The target was a DUF6968 domain-containing protein from Phenylobacterium.

Target sequence: MIILERTFNSDGGDSILLEVSKPEPDEADFRCSFRLIRPDGVREGYAMGVDSLQALLLALQKAHINLLAYRRDSGRQVQWLEMQDLGLPLPPYVTASDFDALPD

Starting nanobody (the binder, numbered sequentially along its chain): QVQLVESGGGSVQAGGSLRLSCAASGNTSSLHYMGWFRQGPGKEREGVASIMTEFDVTYYTDSVKGRFTISQDNAKNTIYLQMNSLKPEDTAMYFCAGLPKSIGGSPREERYVYWGRGTQVTVSS

Modelled complex:
Amino acid sequence: MIILERTFNSDGGDSILLEVSKPEPDEADFRCSFRLIRPDGVREGYAMGVDSLQALLLALQKAHINLLAYRRDSGRQVQWLEMQDLGLPLPPYVTASDFDALPD
Amino acid sequence: QVQLVESGGGSVQAGGSLRLSCAASGNTSSLHYMGWFRQGPGKEREGVASIMTEFDVTYYTDSVKGRFTISQDNAKNTIYLQMNSLKPEDTAMYFCAGLPKSIGGSPREERYVYWGRGTQVTVSS
Repeated sequence: MIILERTFNSDGGDSILLEVSKPEPDEADFRCSFRLIRPDGVREGYAMGVDSLQALLLALQKAHINLLAYRRDSGRQVQWLEMQDLGLPLPPYVTASDFDALPD
Repeated sequence: QVQLVESGGGSVQAGGSLRLSCAASGNTSSLHYMGWFRQGPGKEREGVASIMTEFDVTYYTDSVKGRFTISQDNAKNTIYLQMNSLKPEDTAMYFCAGLPKSIGGSPREERYVYWGRGTQVTVSS
């Protein structure tokens, strides 16, 4: 059951859709699944938390990091409301600029 | 404190494959990245591949893209490097390294704090 979504703009009028599903019990923890529907295909992921809130927050962080990695690796534009800031959370030890360039 | 132990090195002919393993022990939940570095004869150490362990996000240096794959088994606190289509140029000592959350940031070599002893990979033509 999808509970949250966001659309991001890409090159050539393309878009990327983030869909986040309701966190569900999974054994002793909670699982929150998400999909990134990209021009080149669907990327699925999930995060586990000790409760439904932690699972949701970690899924949003993971989706954000996956979008940043996709932008880095594909070279495609990924923006929200024409901003580079995608309006999603990150862990305190990660910044969006960590994905701008990695020297060998 | 984190300890890293590599295994799986050896000799192989060009075109062959090897799989390296790196087992982490100690305070492994403190890690942000784990990665593989290599140092060939007479060369500077260089990054090969890295994985952001919490989020399963990877990065590869250009010379190994499509040939090498980094992966992890979280239950064993172990990362792997699957090396396919090996070339003589891949001959090097391969090091496993760990980058703690307290440092954070991108997986640049100077940010890695924990280092294994290395495992030798030799690719003959």

The structures were computed, and every statement about binding rests on an assessment of those modelled interfaces, with nothing measured.

The first step, p.Ile103Val in the binder's CDR3, was predicted to be neutral. Ile103 had no lasting contact with the target, and neither did valine. Removing a methyl group from a side chain outside the interface apparently mattered little, and the starting sequence remained the working design.

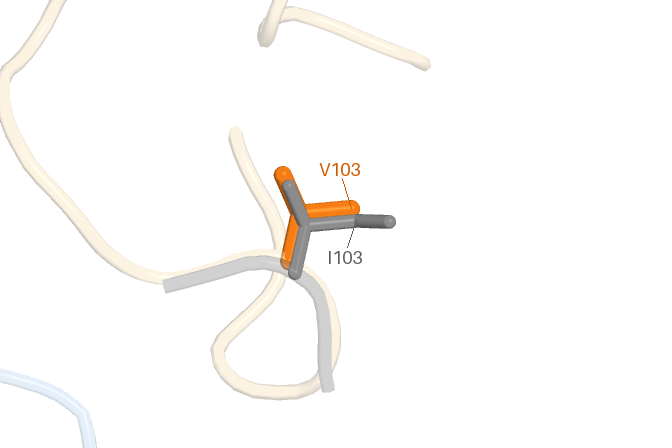
The p.Ile103Val site, with no target residue near enough to draw; close-ups show the old side chain in gray, the new one in orange and target residues in blue. Only one of the repeated predictions is pictured each time, with dashes for its possible hydrogen bonds; some don't hold up in repeat predictions, and the text doesn't count them.

Next came p.Glu54Met in CDR2, which was predicted to be beneficial. Glu54 had formed a hydrogen bond with the target's Tyr93, whereas methionine lay against target Leu58. A carboxylate is costly to strip of water, so a flexible, nonpolar side chain may have suited a site near leucine well enough to outweigh the lost bond. Met54 entered the working design.

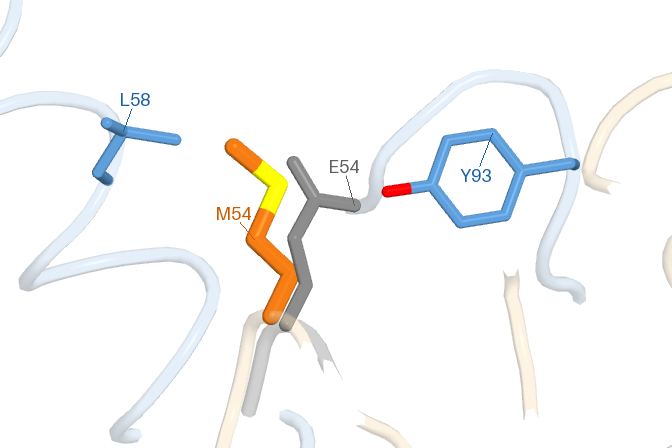
The p.Glu54Met mutation with target Leu58 and Tyr93.

Two CDR3 mutations, p.Gly105Tyr and p.Arg108Lys, were together predicted to be strongly deleterious. In the working design, Gly105 made a main-chain hydrogen bond with the backbone of target Tyr93, and Arg108 rested on target Pro103. The variant could not be placed reliably on the target, so it had no new contacts to interpret. Replacing glycine with an aromatic ring was the more drastic change, but the two effects could not be separated, and both mutations were dropped.

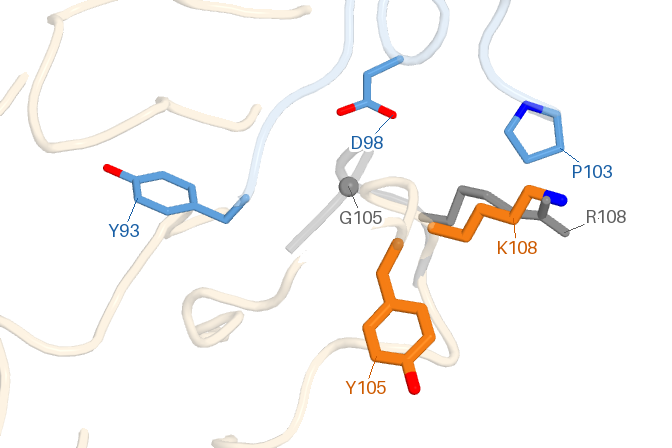
The p.Gly105Tyr and p.Arg108Lys variant laid onto the earlier design's pose, with target Tyr93, Asp98 and Pro103.

The following step combined p.Lys101Asn with p.Ser106Val, again in CDR3, and the prediction was strongly deleterious. Asn101 still lay against target Tyr93, as lysine had, while Val106 kept serine's contact with target Asp98 and added Ala101. The binder's Tyr59 and Pro107 also gained contact with target Pro103.

Against these gains, Met54 left target Leu58, the backbone of binder Thr58 lost its hydrogen bond to target Arg72, and binder Glu110 came close to the similarly charged target Asp104. This suggested that the nanobody had shifted at the expense of CDR2, though neither mutation could be singled out. The pair was discarded.

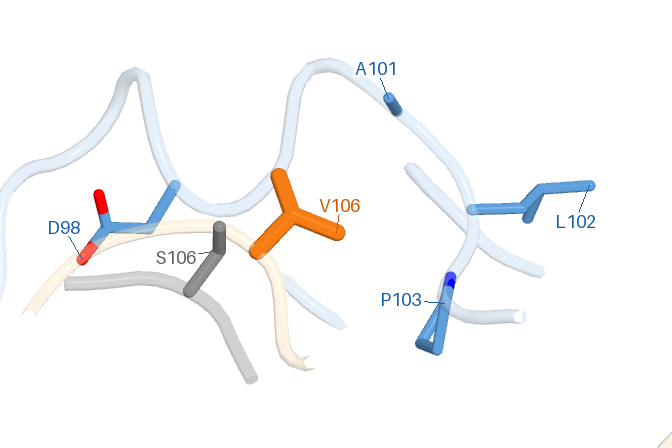
The p.Ser106Val mutation with target Asp98, Ala101, Leu102 and Pro103.

Back in CDR2, p.Tyr59Leu was predicted to be neutral. The tyrosine had lain against the target's Arg72 and Leu102, and leucine settled on Pro103 instead. One packing arrangement seemed to stand in for another, implying that neither the ring nor its hydroxyl was essential here. With nothing gained, the working design kept Tyr59.

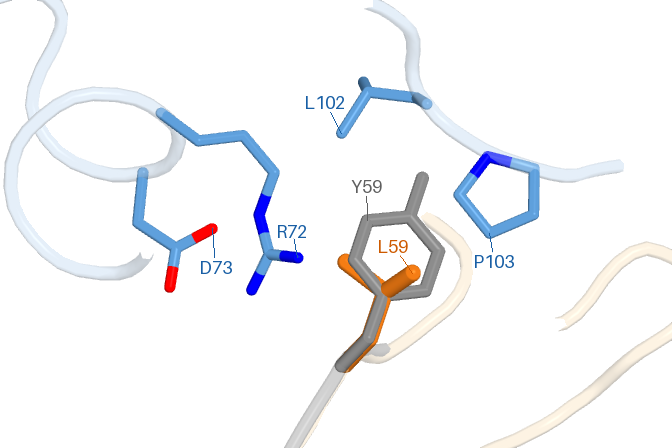
The p.Tyr59Leu mutation with target Arg72, Asp73, Leu102 and Pro103.

For the CDR3 pair p.Gly105Asn and p.Ser106Leu, the predicted effect was strongly deleterious. The original residues had supplied the backbone bond to target Tyr93 and the contact with target Asp98, and without them no dependable binding arrangement emerged. Both replacements added bulk where the loop ran close to the target, which may have been the difficulty. Neither was retained.

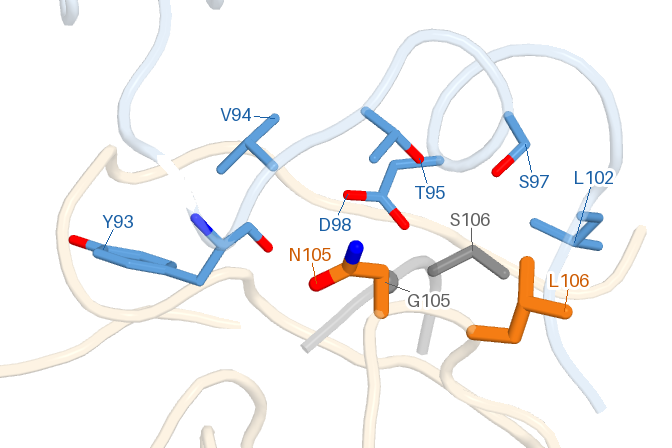
The p.Gly105Asn and p.Ser106Leu mutations with target Tyr93, Val94, Thr95, Ser97, Asp98 and Leu102.

The CDR2 mutation p.Asp56Trp was predicted to be deleterious. Asp56 had only grazed the target's Arg43 and Lys62, but tryptophan found no stable partner at all, and binder Met54 lost its contact with target Leu58. An acid near these basic residues plausibly offered some attraction even without close packing, which an uncharged indole could not replace. Asp56 stayed.

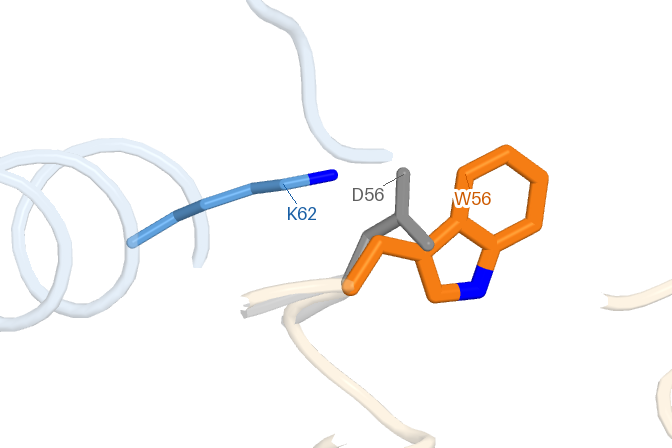
The p.Asp56Trp mutation with target Lys62.

On its own, p.Gly105Ala in CDR3 was predicted to be strongly deleterious. Where glycine had bonded to the backbone of target Tyr93, a single added methyl group left the complex without a credible model. Glycine fits tight spaces and adopts backbone angles that other residues resist, and either property could explain this sensitivity. The mutation was rejected, and it suggested that losing Gly105 might have been enough to undo both earlier pairs that replaced it.

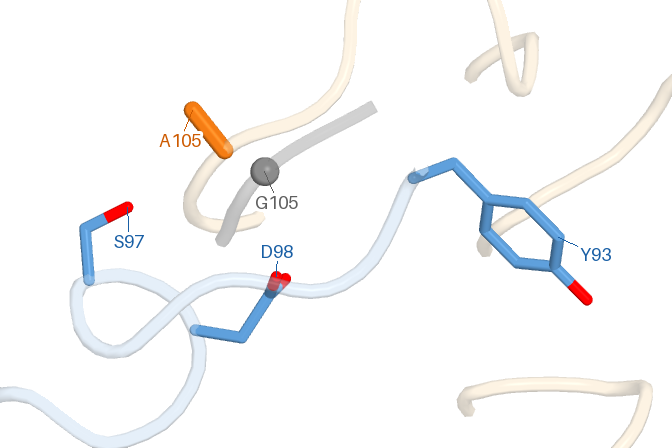
The p.Gly105Ala mutation with target Tyr93, Ser97 and Asp98.

A step pairing p.Asp56Ile with p.Tyr59Leu in CDR2 was predicted to be deleterious. Ile56 merely brushed target Lys62, Leu59 made only glancing contact with target Arg72, Asp73 and Leu102, and Met54 again came away from target Leu58. Since p.Tyr59Leu alone had been neutral, the likelier cause was isoleucine, a second hydrophobic replacement for an acid near basic target residues. The working design was unchanged.

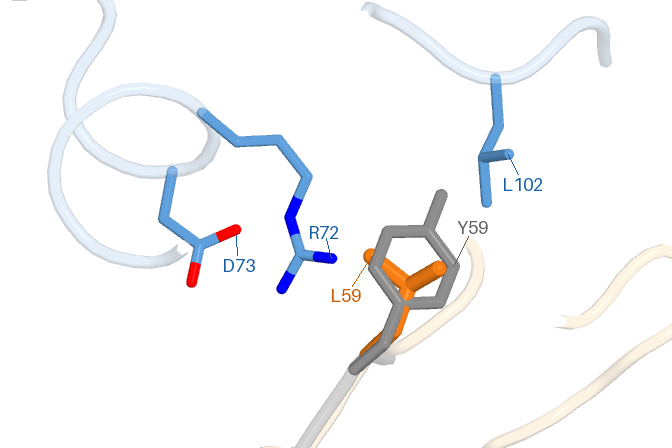
The p.Tyr59Leu mutation in the double mutant, with target Arg72, Asp73 and Leu102.

Introducing p.Gly104Leu and p.Arg108Gln into CDR3 was predicted to be strongly deleterious. Leu104 packed against target Tyr93, which glycine had scarcely reached, while Gln108 exchanged arginine's packing on target Pro103 for faint contacts with Leu102 and Pro103. The binder's His32 and Tyr33 gained hydrogen bonds to target Asp98, with Tyr33 also lying against it.

In CDR2, however, Met52, Met54 and Phe55 lost their respective contacts with target Ile65, Leu58 and Gln61. The new interactions apparently did not compensate for that loosened packing. Responsibility could not be divided between the mutations, and both were set aside.

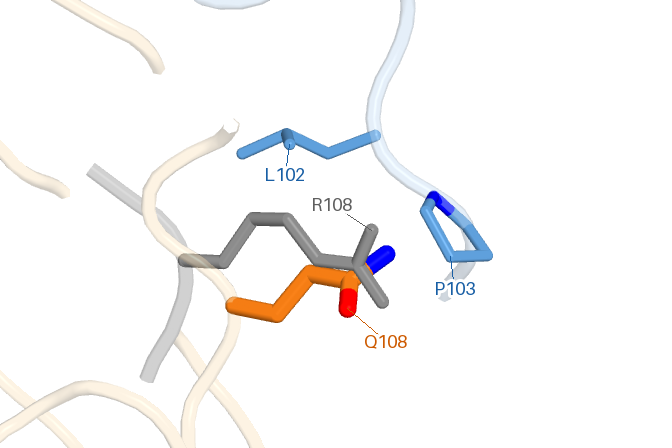
The p.Arg108Gln mutation with target Leu102 and Pro103.

The CDR2 mutations p.Phe55Met and p.Tyr59Phe were jointly predicted to be strongly deleterious. Phe55 had nestled among the target's Gln61, Lys62, Ile65 and Pro91, and Tyr59 had covered Arg72 and Leu102, but the variant's position on the target was too uncertain to read. Methionine may have been a poor substitute for a broad, rigid ring, although the loss of the hydroxyl from Tyr59 could also have contributed. Both original residues were kept.

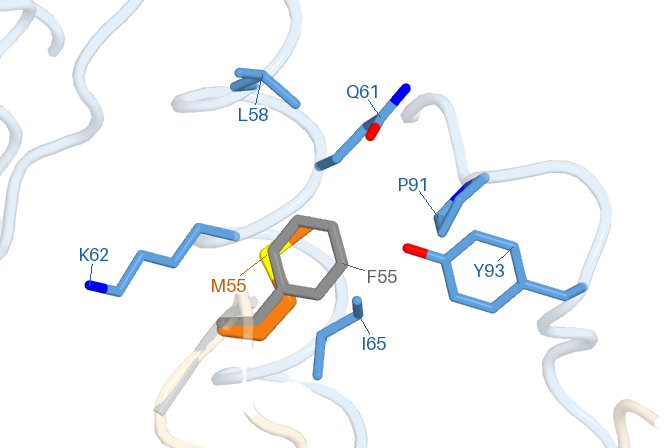
The p.Phe55Met mutation laid onto the earlier design's pose, with target Leu58, Gln61, Lys62, Ile65, Pro91 and Tyr93.

With p.Gly105Arg in CDR3, the prediction was strongly deleterious. No trustworthy complex replaced the one in which glycine bonded to target Tyr93, even though arginine might in principle have paired with the nearby target Asp98. Small, polar, aromatic and charged replacements had now all fared alike, pointing to a need for glycine itself. It remained in the working design.

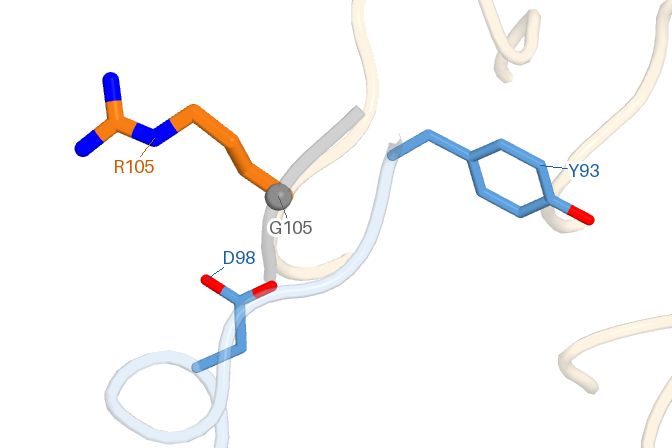
The p.Gly105Arg mutation with target Tyr93 and Asp98.

The next step made p.Ser106Asp and p.Glu109Ile in CDR3 and was predicted to be beneficial. Asp106 lay against target Asp98 as serine had, now bringing two negative charges together, and position 109 had no consistent target contact before or after. These contacts did not explain the gain. Removing Glu109 might have eased repulsion from this acidic stretch of the target, or aspartate might have steadied the loop. Both mutations were carried forward.

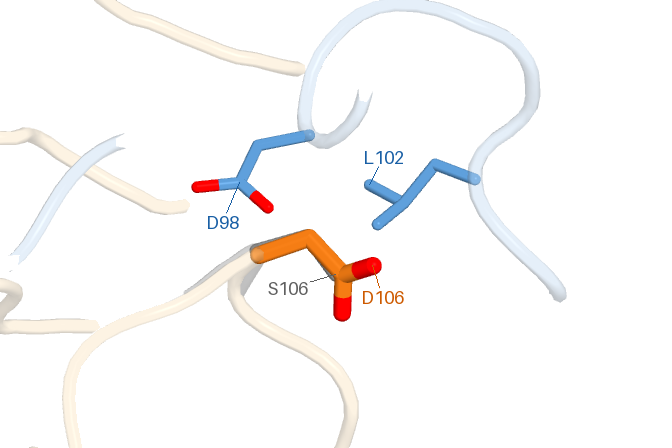
The p.Ser106Asp mutation with target Asp98 and Leu102.

Combining p.His32Leu in CDR1 with p.Thr53Pro in CDR2 was predicted to be beneficial. Leucine took over histidine's place against target Tyr93, while proline, like threonine, made no sustained target contact. Around them, binder Met52 gained contact with target Phe99, Phe55 exchanged target Gln61 for Tyr93, and Asp56 formed a backbone hydrogen bond with target Arg43. The bonds from binder Thr58 to target Arg72 and from Gly105 to target Tyr93 disappeared.

Leucine may have given the tyrosine ring a better nonpolar partner, and proline may have stiffened CDR2 in a useful shape, but neither was tested alone. Both joined the working design. The gain also suggested that the value of Gly105 had involved more than its hydrogen bond.

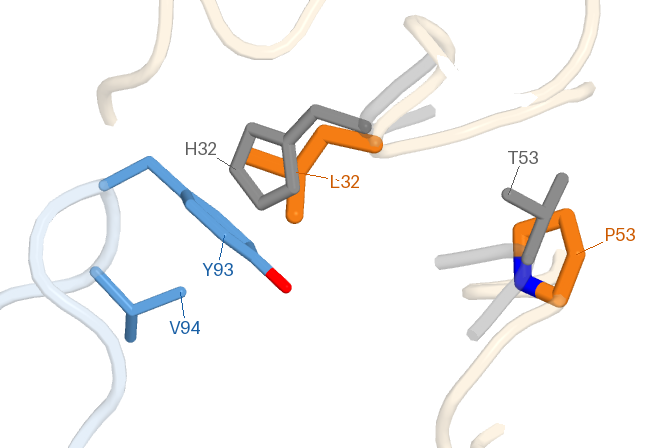
The p.His32Leu and p.Thr53Pro mutations with target Tyr93 and Val94.

In that background, p.Asp56Asn and p.Tyr59Phe in CDR2 were predicted to be strongly deleterious. Asn56 preserved the backbone bond to target Arg43. Tyr59 had by then been lying against target Asp73, Leu102 and Pro103, whereas phenylalanine met Arg72, Phe99 and Leu102. Binder Thr58 regained its bond to target Arg72, but Met52, Phe55 and Pro107 lost their respective contacts with target Ile65, Tyr93 and Pro103.

Removing a charge and a hydroxyl thus seemed to disturb packing across the interface. The result fitted a preference for an acid at position 56, but Phe59 had also appeared in an earlier deleterious pair, so the cause stayed open. Neither mutation was adopted.

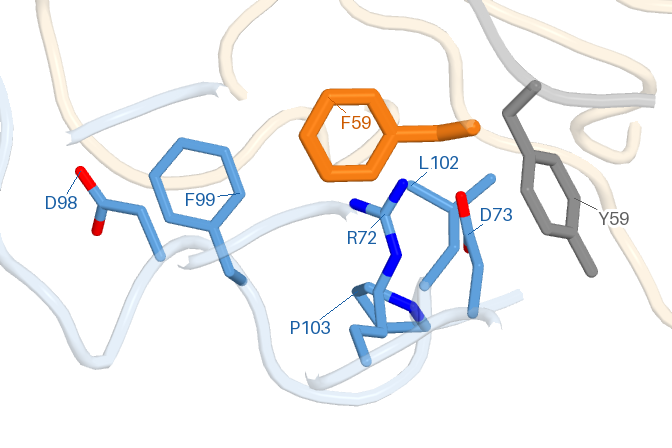
The p.Tyr59Phe mutation with target Arg72, Asp73, Asp98, Phe99, Leu102 and Pro103.

The CDR3 reversion p.Asp106Ser was predicted to be deleterious. Both residues lay against target Asp98, and with serine, binder Leu32 reached target Val94 and Gly105 recovered its bond to target Tyr93. However, Met52 lost target Ile65, Tyr59 lost target Asp73, and Pro107 lost its main-chain bond to target Asp104. This isolated a contribution from Asp106 in this background, perhaps through the shape of the loop, since its charge was no obvious match for Asp98. The aspartate was kept.

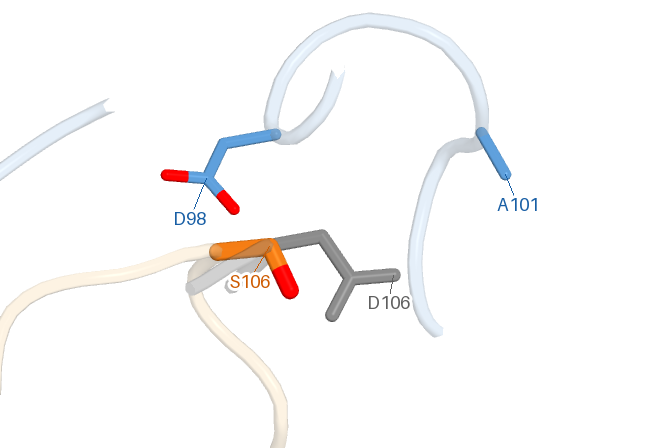
The p.Asp106Ser mutation with target Asp98 and Ala101.

The best design overall therefore carried p.His32Leu, p.Thr53Pro, p.Glu54Met, p.Ser106Asp and p.Glu109Ile. Its interface was modelled with confidence, and it was predicted to be a large improvement on the starting nanobody.

Final sequence: QVQLVESGGGSVQAGGSLRLSCAASGNTSSLLYMGWFRQGPGKEREGVASIMPMFDVTYYTDSVKGRFTISQDNAKNTIYLQMNSLKPEDTAMYFCAGLPKSIGGDPRIERYVYWGRGTQVTVSS

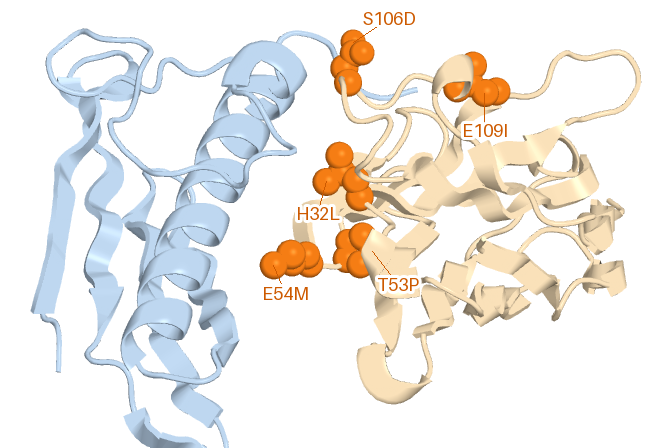
The whole final complex, with the target in pale blue, the binder in pale orange and the side chains that differ from the start as orange spheres.

For this target, the predictions favored a largely hydrophobic CDR2 against the helix bearing Lys62, Ile65, Asn66 and Ala69. Binder Met52 bridged target Ile65 and Phe99, Val57 lay along the helix, and the aromatic Phe55 joined it to target Tyr93 while bonding through its backbone to Asn66. Binder Leu32 and Lys101 also packed against Tyr93. Tyr59 covered target Asp73, Leu102 and Pro103, although leucine had been tolerated there earlier. Methionine was preferred to glutamate at binder position 54, even though its Leu58 contact did not persist, and aspartate was favored at position 56, near target Arg43.

In CDR3, the models favored glycine at 105 and aspartate at 106, with binder residues 107 to 109 running along target Pro103 and Asp104, held by packing and backbone hydrogen bonds. The predictions argued against any side chain at 105, against bulky hydrophobic residues at 56, and against buying new contacts at the cost of CDR2 packing. More tentatively, because these changes came only in pairs, they discouraged hydrophobic residues at 106, phenylalanine at 59 and replacement of Phe55, Lys101, Gly104 or Arg108.